# Mutating a minibinder against an archaeal NadR/Ttd14 AAA domain

Target, an archaeal NadR/Ttd14 AAA domain-containing protein: MKRIVISGGSYSGKSSLVKLFKRDKYKVIPDVGFEVIKSLNKRLGIQGQKRFRHNNPLAFYSMILKKQVQLEKHIKEKRVILDRGVYDYLAMFQLKNQKIPKMLTILVKNTVYDTVFLCDTLSNFDQRKATGRSLSKKDSQRLKGLIRKIYTQAGIKVIHVREMPLKQRYIFIKKHI

Starting minibinder, 67 residues: MSEKEKKDKINDLIVMKMFLEDTEPEAIKAKIKNGDITKKDLEEVLEFIAKNDGDEELMERVREYLS

Computed backbone of the complex, before any changes:
């Protein structure tokens, strides 16, 4: 069983990498944060979803972590590519200088990953397309550093993915999985 | 107890309440048996529920875990 995480701060081109893995028929666990947002959009409308996340970040991240742990518990495939892991979301608490609630720590404590590919923020990222994303480029770099730290502290192998053209980043990752 | 510590404790209670609401009793019992959820955790969240929302059905379920 190999569990491969693709991680990085905002503006790292991670979604394009995940699309390539999906195209090539890899088993992929999608970004659970986006799935929770989609669910909230259905229930509350887009503006209601934005207000919920703004006013209830603790509930939002708790929903994500519980769903992620449940999805990972049911993985049966020999190899799975995960678009973010549980520690990505815990690092977001640290970015906000918030203590991780006890029950969330308990929920993730038995999580196992073989390798995390930590992607650089892309210098050519088209910021004109960035809507609804409030994270500055500086905060995205801070998040990348916090992700590296938390995965390293968990004893998980972290491989740096330097800024490269998309196809080269994809080939690099495939070579190590 | 500092203001940060009080906020951290309230956040612990909020997440514990949400977990208890959304998780099957057998999974909760397993976490009680293995020590992840302590008797003190349950007592504190019971008091928190009583003070803040008064969900009697959830409170009764928590009382059952304590018995």
């Amino acid at each position: 069983m190999k569990r491969i995480v693709i991680s990085g701060g905002s503006y790292s081109g991670k979604s394009s990498l995940v699309k390539l893995f999906k195209r090539d028929k890899y088993k992929v666990i999608p970004d659970v944060g986006f799935e929770v947002i989609k669910s909230l959009n259905k229930r509350l409308g887009i503006q209601g979803q934005k207000r919920f996340r703004h006013n209830n970040p603790l509930a939002f991240y708790s929903m994500i972590l519980k769903k992620q742990v449940q999805l990972e518990k049911h993985i049966k495939e020999k190899r799975v590519i995960l678009d973010r892991g549980v520690y990505d979301y815990l690092a977001m608490f640290q970015l906000k200088n918030q203590k991780i609630p006890k029950m969330l720590t308990i929920l993730v404590k038995n999580t196992v990953y073989d390798t995390v590919f930590l992607c650089d923020t892309l210098s050519n990222f088209d910021q004109r397309k960035a809507t609804g994303r409030s994270l500055s480029k500086k905060d995205s770099q801070r998040l990348k550093g916090l992700i590296r730290k938390i995965y390293t502290q968990a004893g998980i192998k972290v491989i740096h993915v330097r800024e490269m053209p998309l196809k080269q980043r994809y080939i690099f990752i495939k070579k190590h999985i | 107890m500092s203001e940060k510590e009080k906020k951290d404790k309230i956040n612990d209670l909020i997440v514990m309440k949400m977990f208890l609401e959304d998780t099957e009793p057998e999974a909760i019992k397993a976490k009680i048996k293995n020590g992840d959820i302590t008797k003190k955790d349950l007592e504190e969240v019971l008091e928190f529920i009583a003070k803040n929302d008064g969900d009697e059905e959830l409170m009764e379920r928590v009382r059952e875990y304590l018995s």

The site on the target has two parts. One is a helical stretch bearing Leu58, Ala59, Ser62 and Lys66. The other runs from a loop with Lys99 and Pro101 into a helix with Lys102, Met103, Leu104, Ile106, Leu107 and Lys109. The binder lays its helix 1 across both, with further contacts from helices 2 and 3 and the loop between them.

Every structure and binding outcome here is computed, not measured. Each round compares one mutation with the reference, the best design so far.

## Around the target's Met103

Round 1 makes Ile37→Thr in a binder loop, where isoleucine packs against the target's Met103. The prediction is a much worse binder. The model cannot place the complex with confidence. Threonine keeps the branched shape but is smaller and more polar, so it probably covers the methionine poorly.

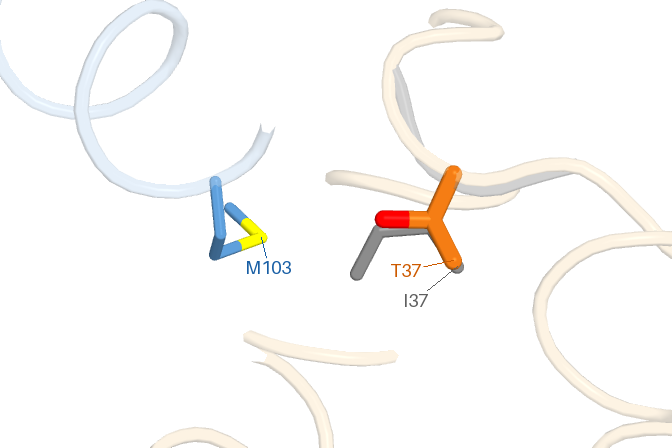
Ile37→Thr laid onto the reference pose near the target's Met103, with the old side chain gray, the new one orange and target residues blue. The close-ups each come from a single predicted structure, whose polar contacts are dashed; a bond that most other predictions lack is treated as absent in the text.

Round 2 makes Lys31→Phe in binder helix 2, where lysine also rests on the target's Met103. Introducing phenylalanine is predicted to raise binding. The ring keeps that contact and reaches the target's Ile106 too. An aromatic face likely suits these nonpolar neighbors better than a flexible, charged chain. This design becomes the reference, and Phe31 is carried forward.

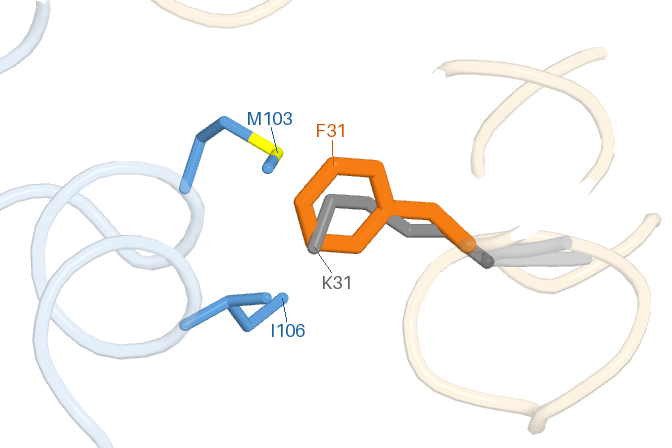
Lys31→Phe with the target's Met103 and Ile106.

## Along binder helix 1

Round 3 makes Met18→Glu, replacing a side chain that lies against the target's Leu58 and Ala59. The substitution sharply reduces predicted affinity. Glutamate only grazes the target's Ser62 and Lys66. The binder's Asp22 trades its backbone hydrogen bond to Lys66 for a salt bridge, and its Thr23 loses a hydrogen bond to the same lysine. The new ion pair apparently cannot repay the lost hydrophobic packing.

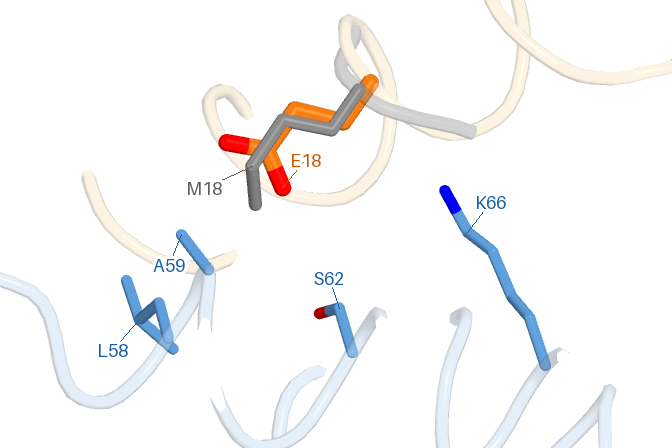
Met18→Glu with the target's Leu58, Ala59, Ser62 and Lys66.

Round 4 makes Asp12→Glu. In the reference, the aspartate forms a salt bridge with the target's Lys99 and a hydrogen bond to the backbone of its Lys102. With glutamate in place, the modeled binder falls far short of the reference. It keeps the hydrogen bond and touches the target's Pro101, but the salt bridge goes, as does the contact between binder Ile14 and target Leu58. The charge is unchanged, so the extra length is the likely problem.

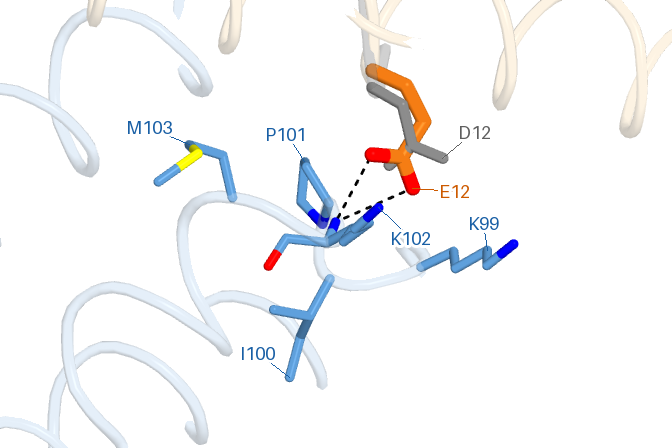
Asp12→Glu with the target's Lys99, Pro101 and Lys102.

Round 5 makes Asp12→His, at the same link to the target's Lys99 and Lys102 backbone. Relative to the reference, histidine seems to strongly disfavor complex formation in the model. No reliable arrangement emerges. A bulkier, mostly neutral ring probably cannot reproduce the geometry of the short carboxylate.

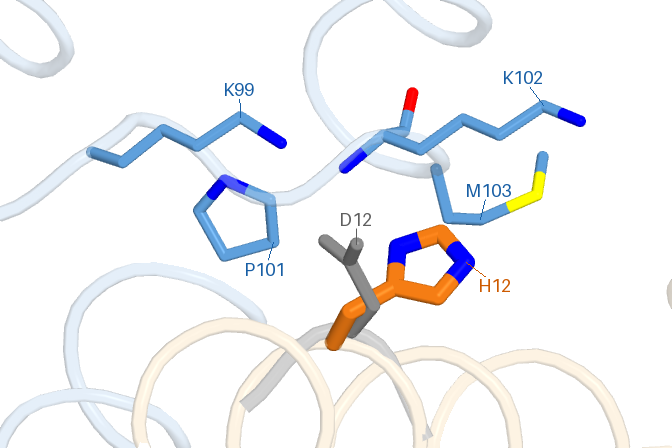
Asp12→His laid onto the reference pose near the target's Lys99, Pro101 and Lys102.

Round 6 makes Asn11→Trp, where asparagine sits against the target's Leu58. The computed verdict is a far weaker binder, with an uncertain position on the target. A nonpolar ring beside a leucine sounds reasonable, but tryptophan may simply need more room than this spot offers.

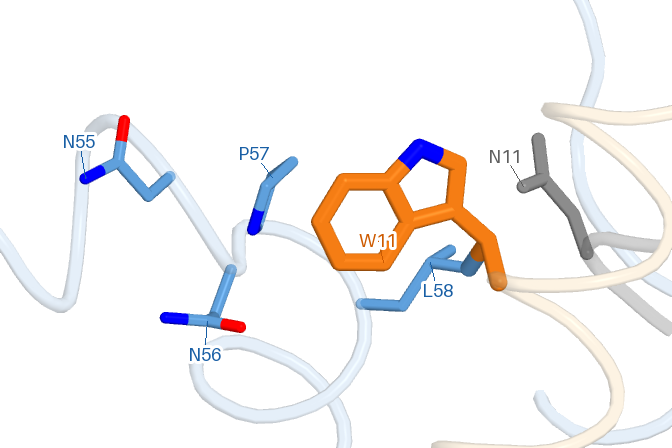
Asn11→Trp with the target's Asn55, Asn56, Pro57 and Leu58.

Round 7 makes Asp8→Arg, changing a residue that leans on the target's Lys99. Introducing arginine is expected to lower binding greatly, and the model settles on no trustworthy complex. Although Asp8 forms no modeled salt bridge, its negative charge may complement the lysine, which arginine would repel.

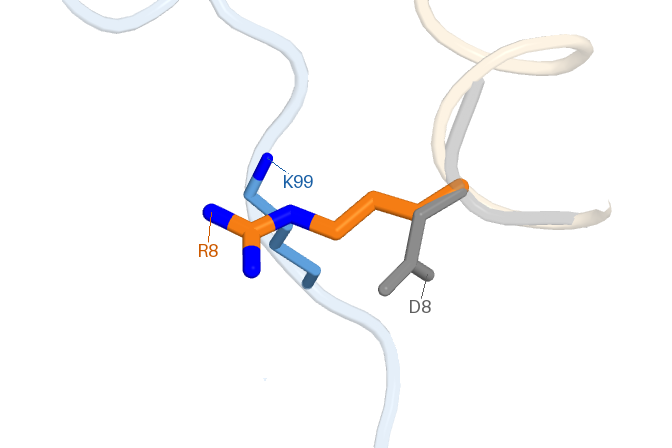
Asp8→Arg laid onto the reference pose near the target's Lys99.

## The target's lysines and the surface between them

Round 8 makes Asp41→Leu in binder helix 3, where aspartate forms a salt bridge with the target's Lys102. The substitution severely reduces predicted affinity and leaves the binding mode unresolved. Leucine branches much as aspartate does but has no charge, so losing the ion pair is a plausible cause.

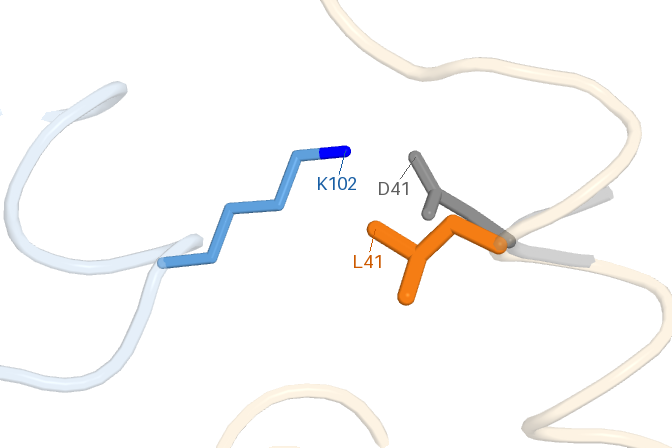
Asp41→Leu laid onto the reference pose near the target's Lys102.

Round 9 makes Met16→Arg in binder helix 1, where methionine packs against the target's Met103. With arginine in place, the binder is predicted to underperform the reference by a wide margin. It finds no convincing placement. The mutation probably pushes a positive charge into a nonpolar cluster, on a target surface already rich in lysine.

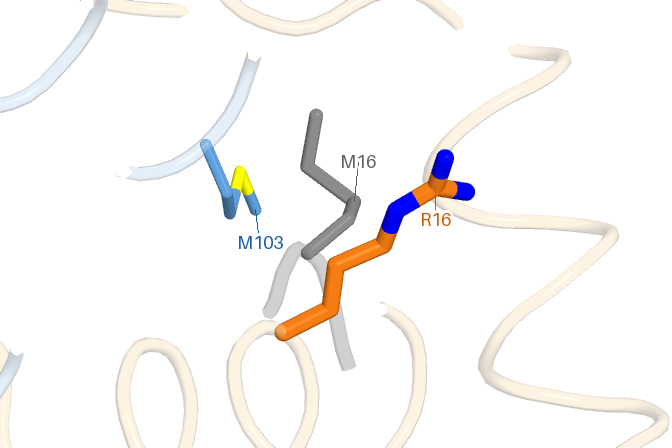
Met16→Arg with the target's Met103.

Round 10 makes Asp8→Leu, returning to the binder's contact with the target's Lys99. Relative to the reference, leucine appears to heavily disfavor the modeled complex, whose arrangement becomes uncertain. Leucine adds no positive charge, so repulsion alone cannot account for both Asp8 variants. Their shared loss of a small acidic side chain is the simpler inference.

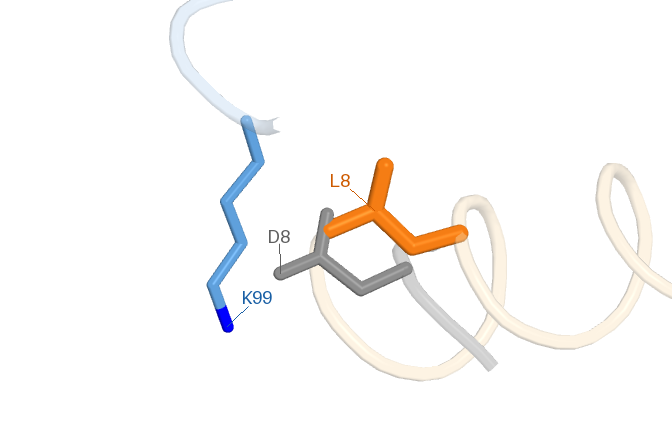
Asp8→Leu with the target's Lys99.

Round 11 makes Thr23→Ser in the binder loop after helix 1, where threonine hydrogen-bonds to the target's Lys66. The prediction is a roughly neutral change. Serine only brushes the lysine, which suggests that the hydrogen bond contributes little, as is common near solvent. The reference keeps Thr23.

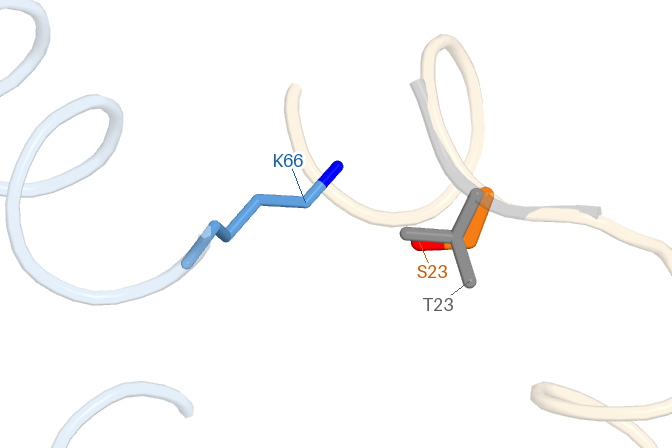
Thr23→Ser with the target's Lys66.

Round 12 makes Ile37→Glu, again at the binder loop's contact with the target's Met103. Introducing glutamate is predicted to lower binding steeply, and no dependable complex results. Despite the target's many lysines, this position faces a methionine, and an acid there would likely shed water for little return.

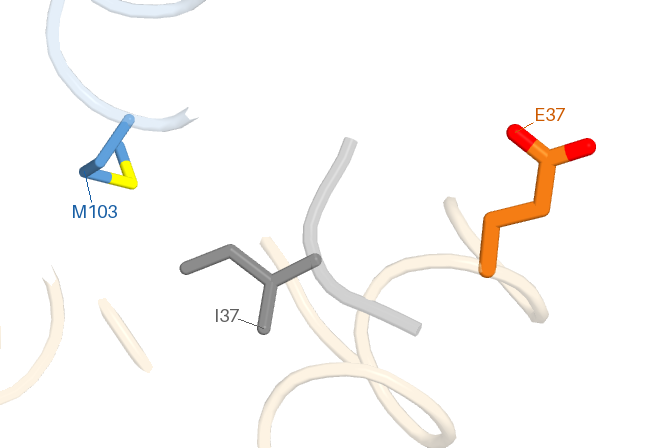
Ile37→Glu laid onto the reference pose near the target's Met103.

Round 13 makes Asp12→Phe, replacing the binder's link to the target's Lys99 and Lys102 backbone. The substitution greatly reduces computed affinity, and the model is unsure where the binder sits. Phenylalanine can form neither polar interaction. Like glutamate and histidine, it is also larger than aspartate, so both size and chemistry seem constrained here.

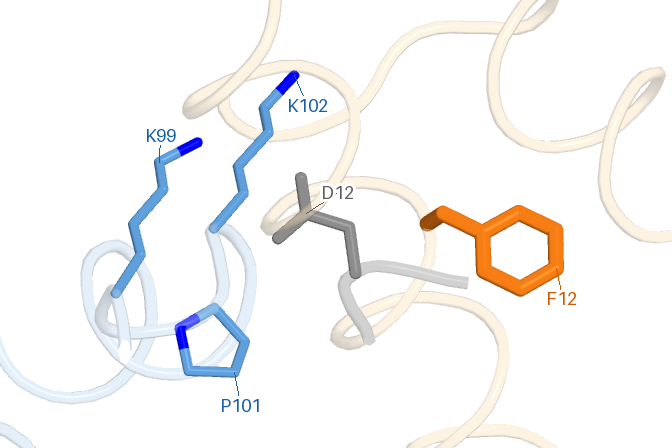
Asp12→Phe laid onto the reference pose near the target's Lys99, Pro101 and Lys102.

Round 14 makes Asp41→Glu, lengthening the binder acid paired with the target's Lys102. With glutamate in place, the binder trails the reference badly in the prediction. Yet the salt bridge survives, Glu41 packs against the lysine, and binder Asp36 gains a backbone hydrogen bond to it. Meanwhile, binder Phe31 loses contact with target Met103. The longer chain may shift the fit, though the contacts do not fully explain so large a drop.

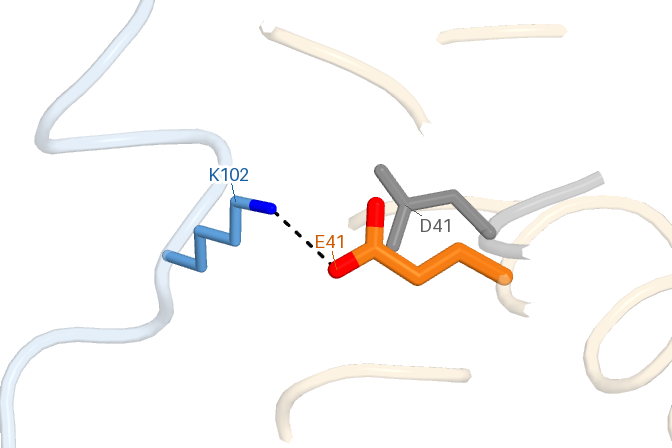
Asp41→Glu with the target's Lys102.

## Around Lys66, Met103 and Leu58 of the target

Round 15 makes Thr23→Leu at the binder's hydrogen bond to the target's Lys66. Relative to the reference, leucine is predicted to favor complex formation. It packs against the lysine, while binder Phe19 gains contacts with the target's Ser62, Lys66 and Leu104. Serine already suggested that the hydrogen bond is dispensable. Leucine probably uses the lysine's hydrocarbon stem and helps seat Phe19. The new reference carries both Leu23 and Phe31.

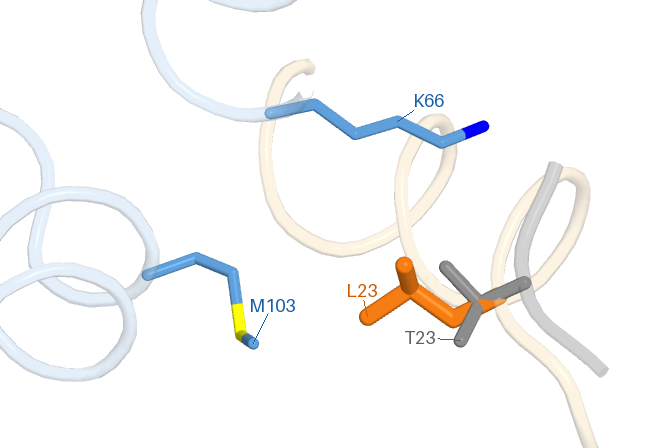
Thr23→Leu with the target's Lys66 and Met103.

Round 16 makes Phe19→Tyr in binder helix 1, where the ring nestles among the target's Ser62, Lys66, Met103, Leu104 and Leu107. The model calls this a much poorer binder. Tyrosine keeps those contacts and adds a hydrogen bond to the Ser62 backbone. However, binder Met18 loses target Leu58, and binder Asp41 no longer packs against target Lys102. Accommodating the hydroxyl may displace the binder and cost more than the bond returns.

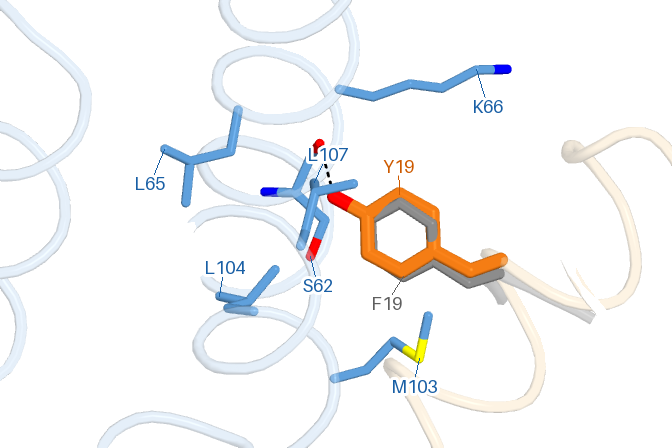
Phe19→Tyr with the target's Ser62, Leu65, Lys66, Met103, Leu104 and Leu107.

Round 17 makes Ile37→Ala, shortening the binder side chain that rests on the target's Met103. Introducing alanine is expected to cut binding drastically, and the complex cannot be modeled confidently. Alanine adds no polarity, so together with threonine and glutamate it points to a need for nonpolar bulk.

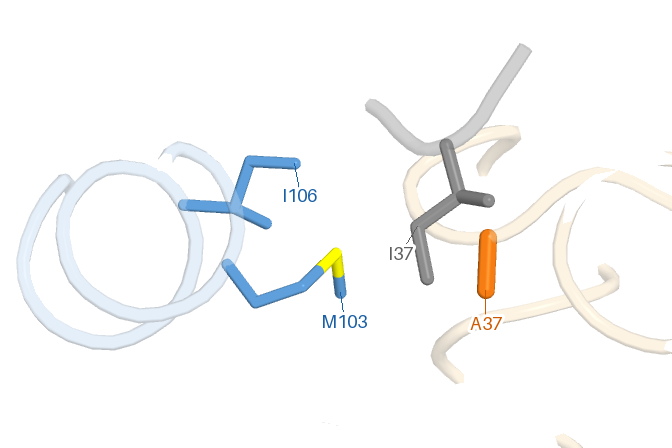
Ile37→Ala with the target's Met103 and Ile106.

Round 18 makes Asn11→Met at the binder's contact with the target's Leu58. The substitution strongly reduces predicted affinity and yields no credible placement. Even a flexible nonpolar chain fares as tryptophan does. Asparagine's small size or polarity may matter, but its contact with Leu58 does not reveal why.

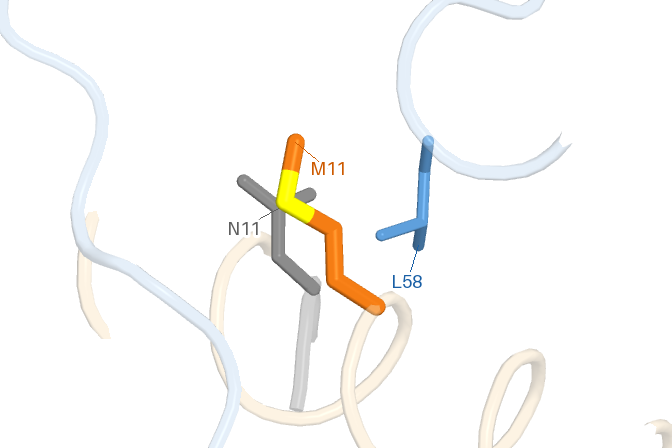
Asn11→Met with the target's Leu58.

## The interface as a whole

The best design overall is the round 15 reference, combining Lys31→Phe and Thr23→Leu. It is predicted to bind far better than the starting design, with a confidently modeled interface.

Final sequence: MSEKEKKDKINDLIVMKMFLEDLEPEAIKAFIKNGDITKKDLEEVLEFIAKNDGDEELMERVREYLS

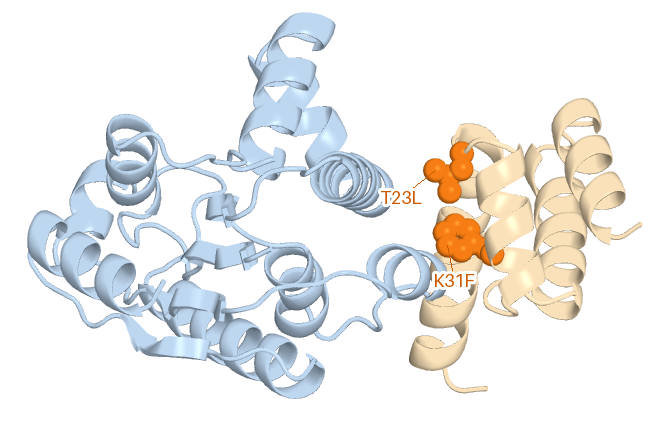
The final complex, with the target pale blue, the binder pale orange and the side chains that differ from the start as orange spheres.

The predictions favor a nonpolar center. Binder Met16, Phe19, Phe31 and Ile37 gather around the target's Met103, with Phe31 extending to Ile106 and Phe19 reaching Leu104 and Leu107. Binder Met18 covers the target's Leu58 and Ala59, alongside Ile14 and Val15, which are untested. At the target's Lys66, packing from binder Leu23 is favored over a hydroxyl's hydrogen bond.

Around that center, the predictions favor short polar side chains on the binder: Asp8 and Asp12 by the target's Lys99, Asp12 also at the Lys102 backbone, Asp41 by the Lys102 side chain, and Asn11 beside Leu58. They argue against adding charge or a hydroxyl to the nonpolar center, shrinking Ile37, enlarging Asn11 or replacing these aspartates. At positions 12 and 41, even glutamate is disfavored, so the target appears to want the right reach as well as the right charge.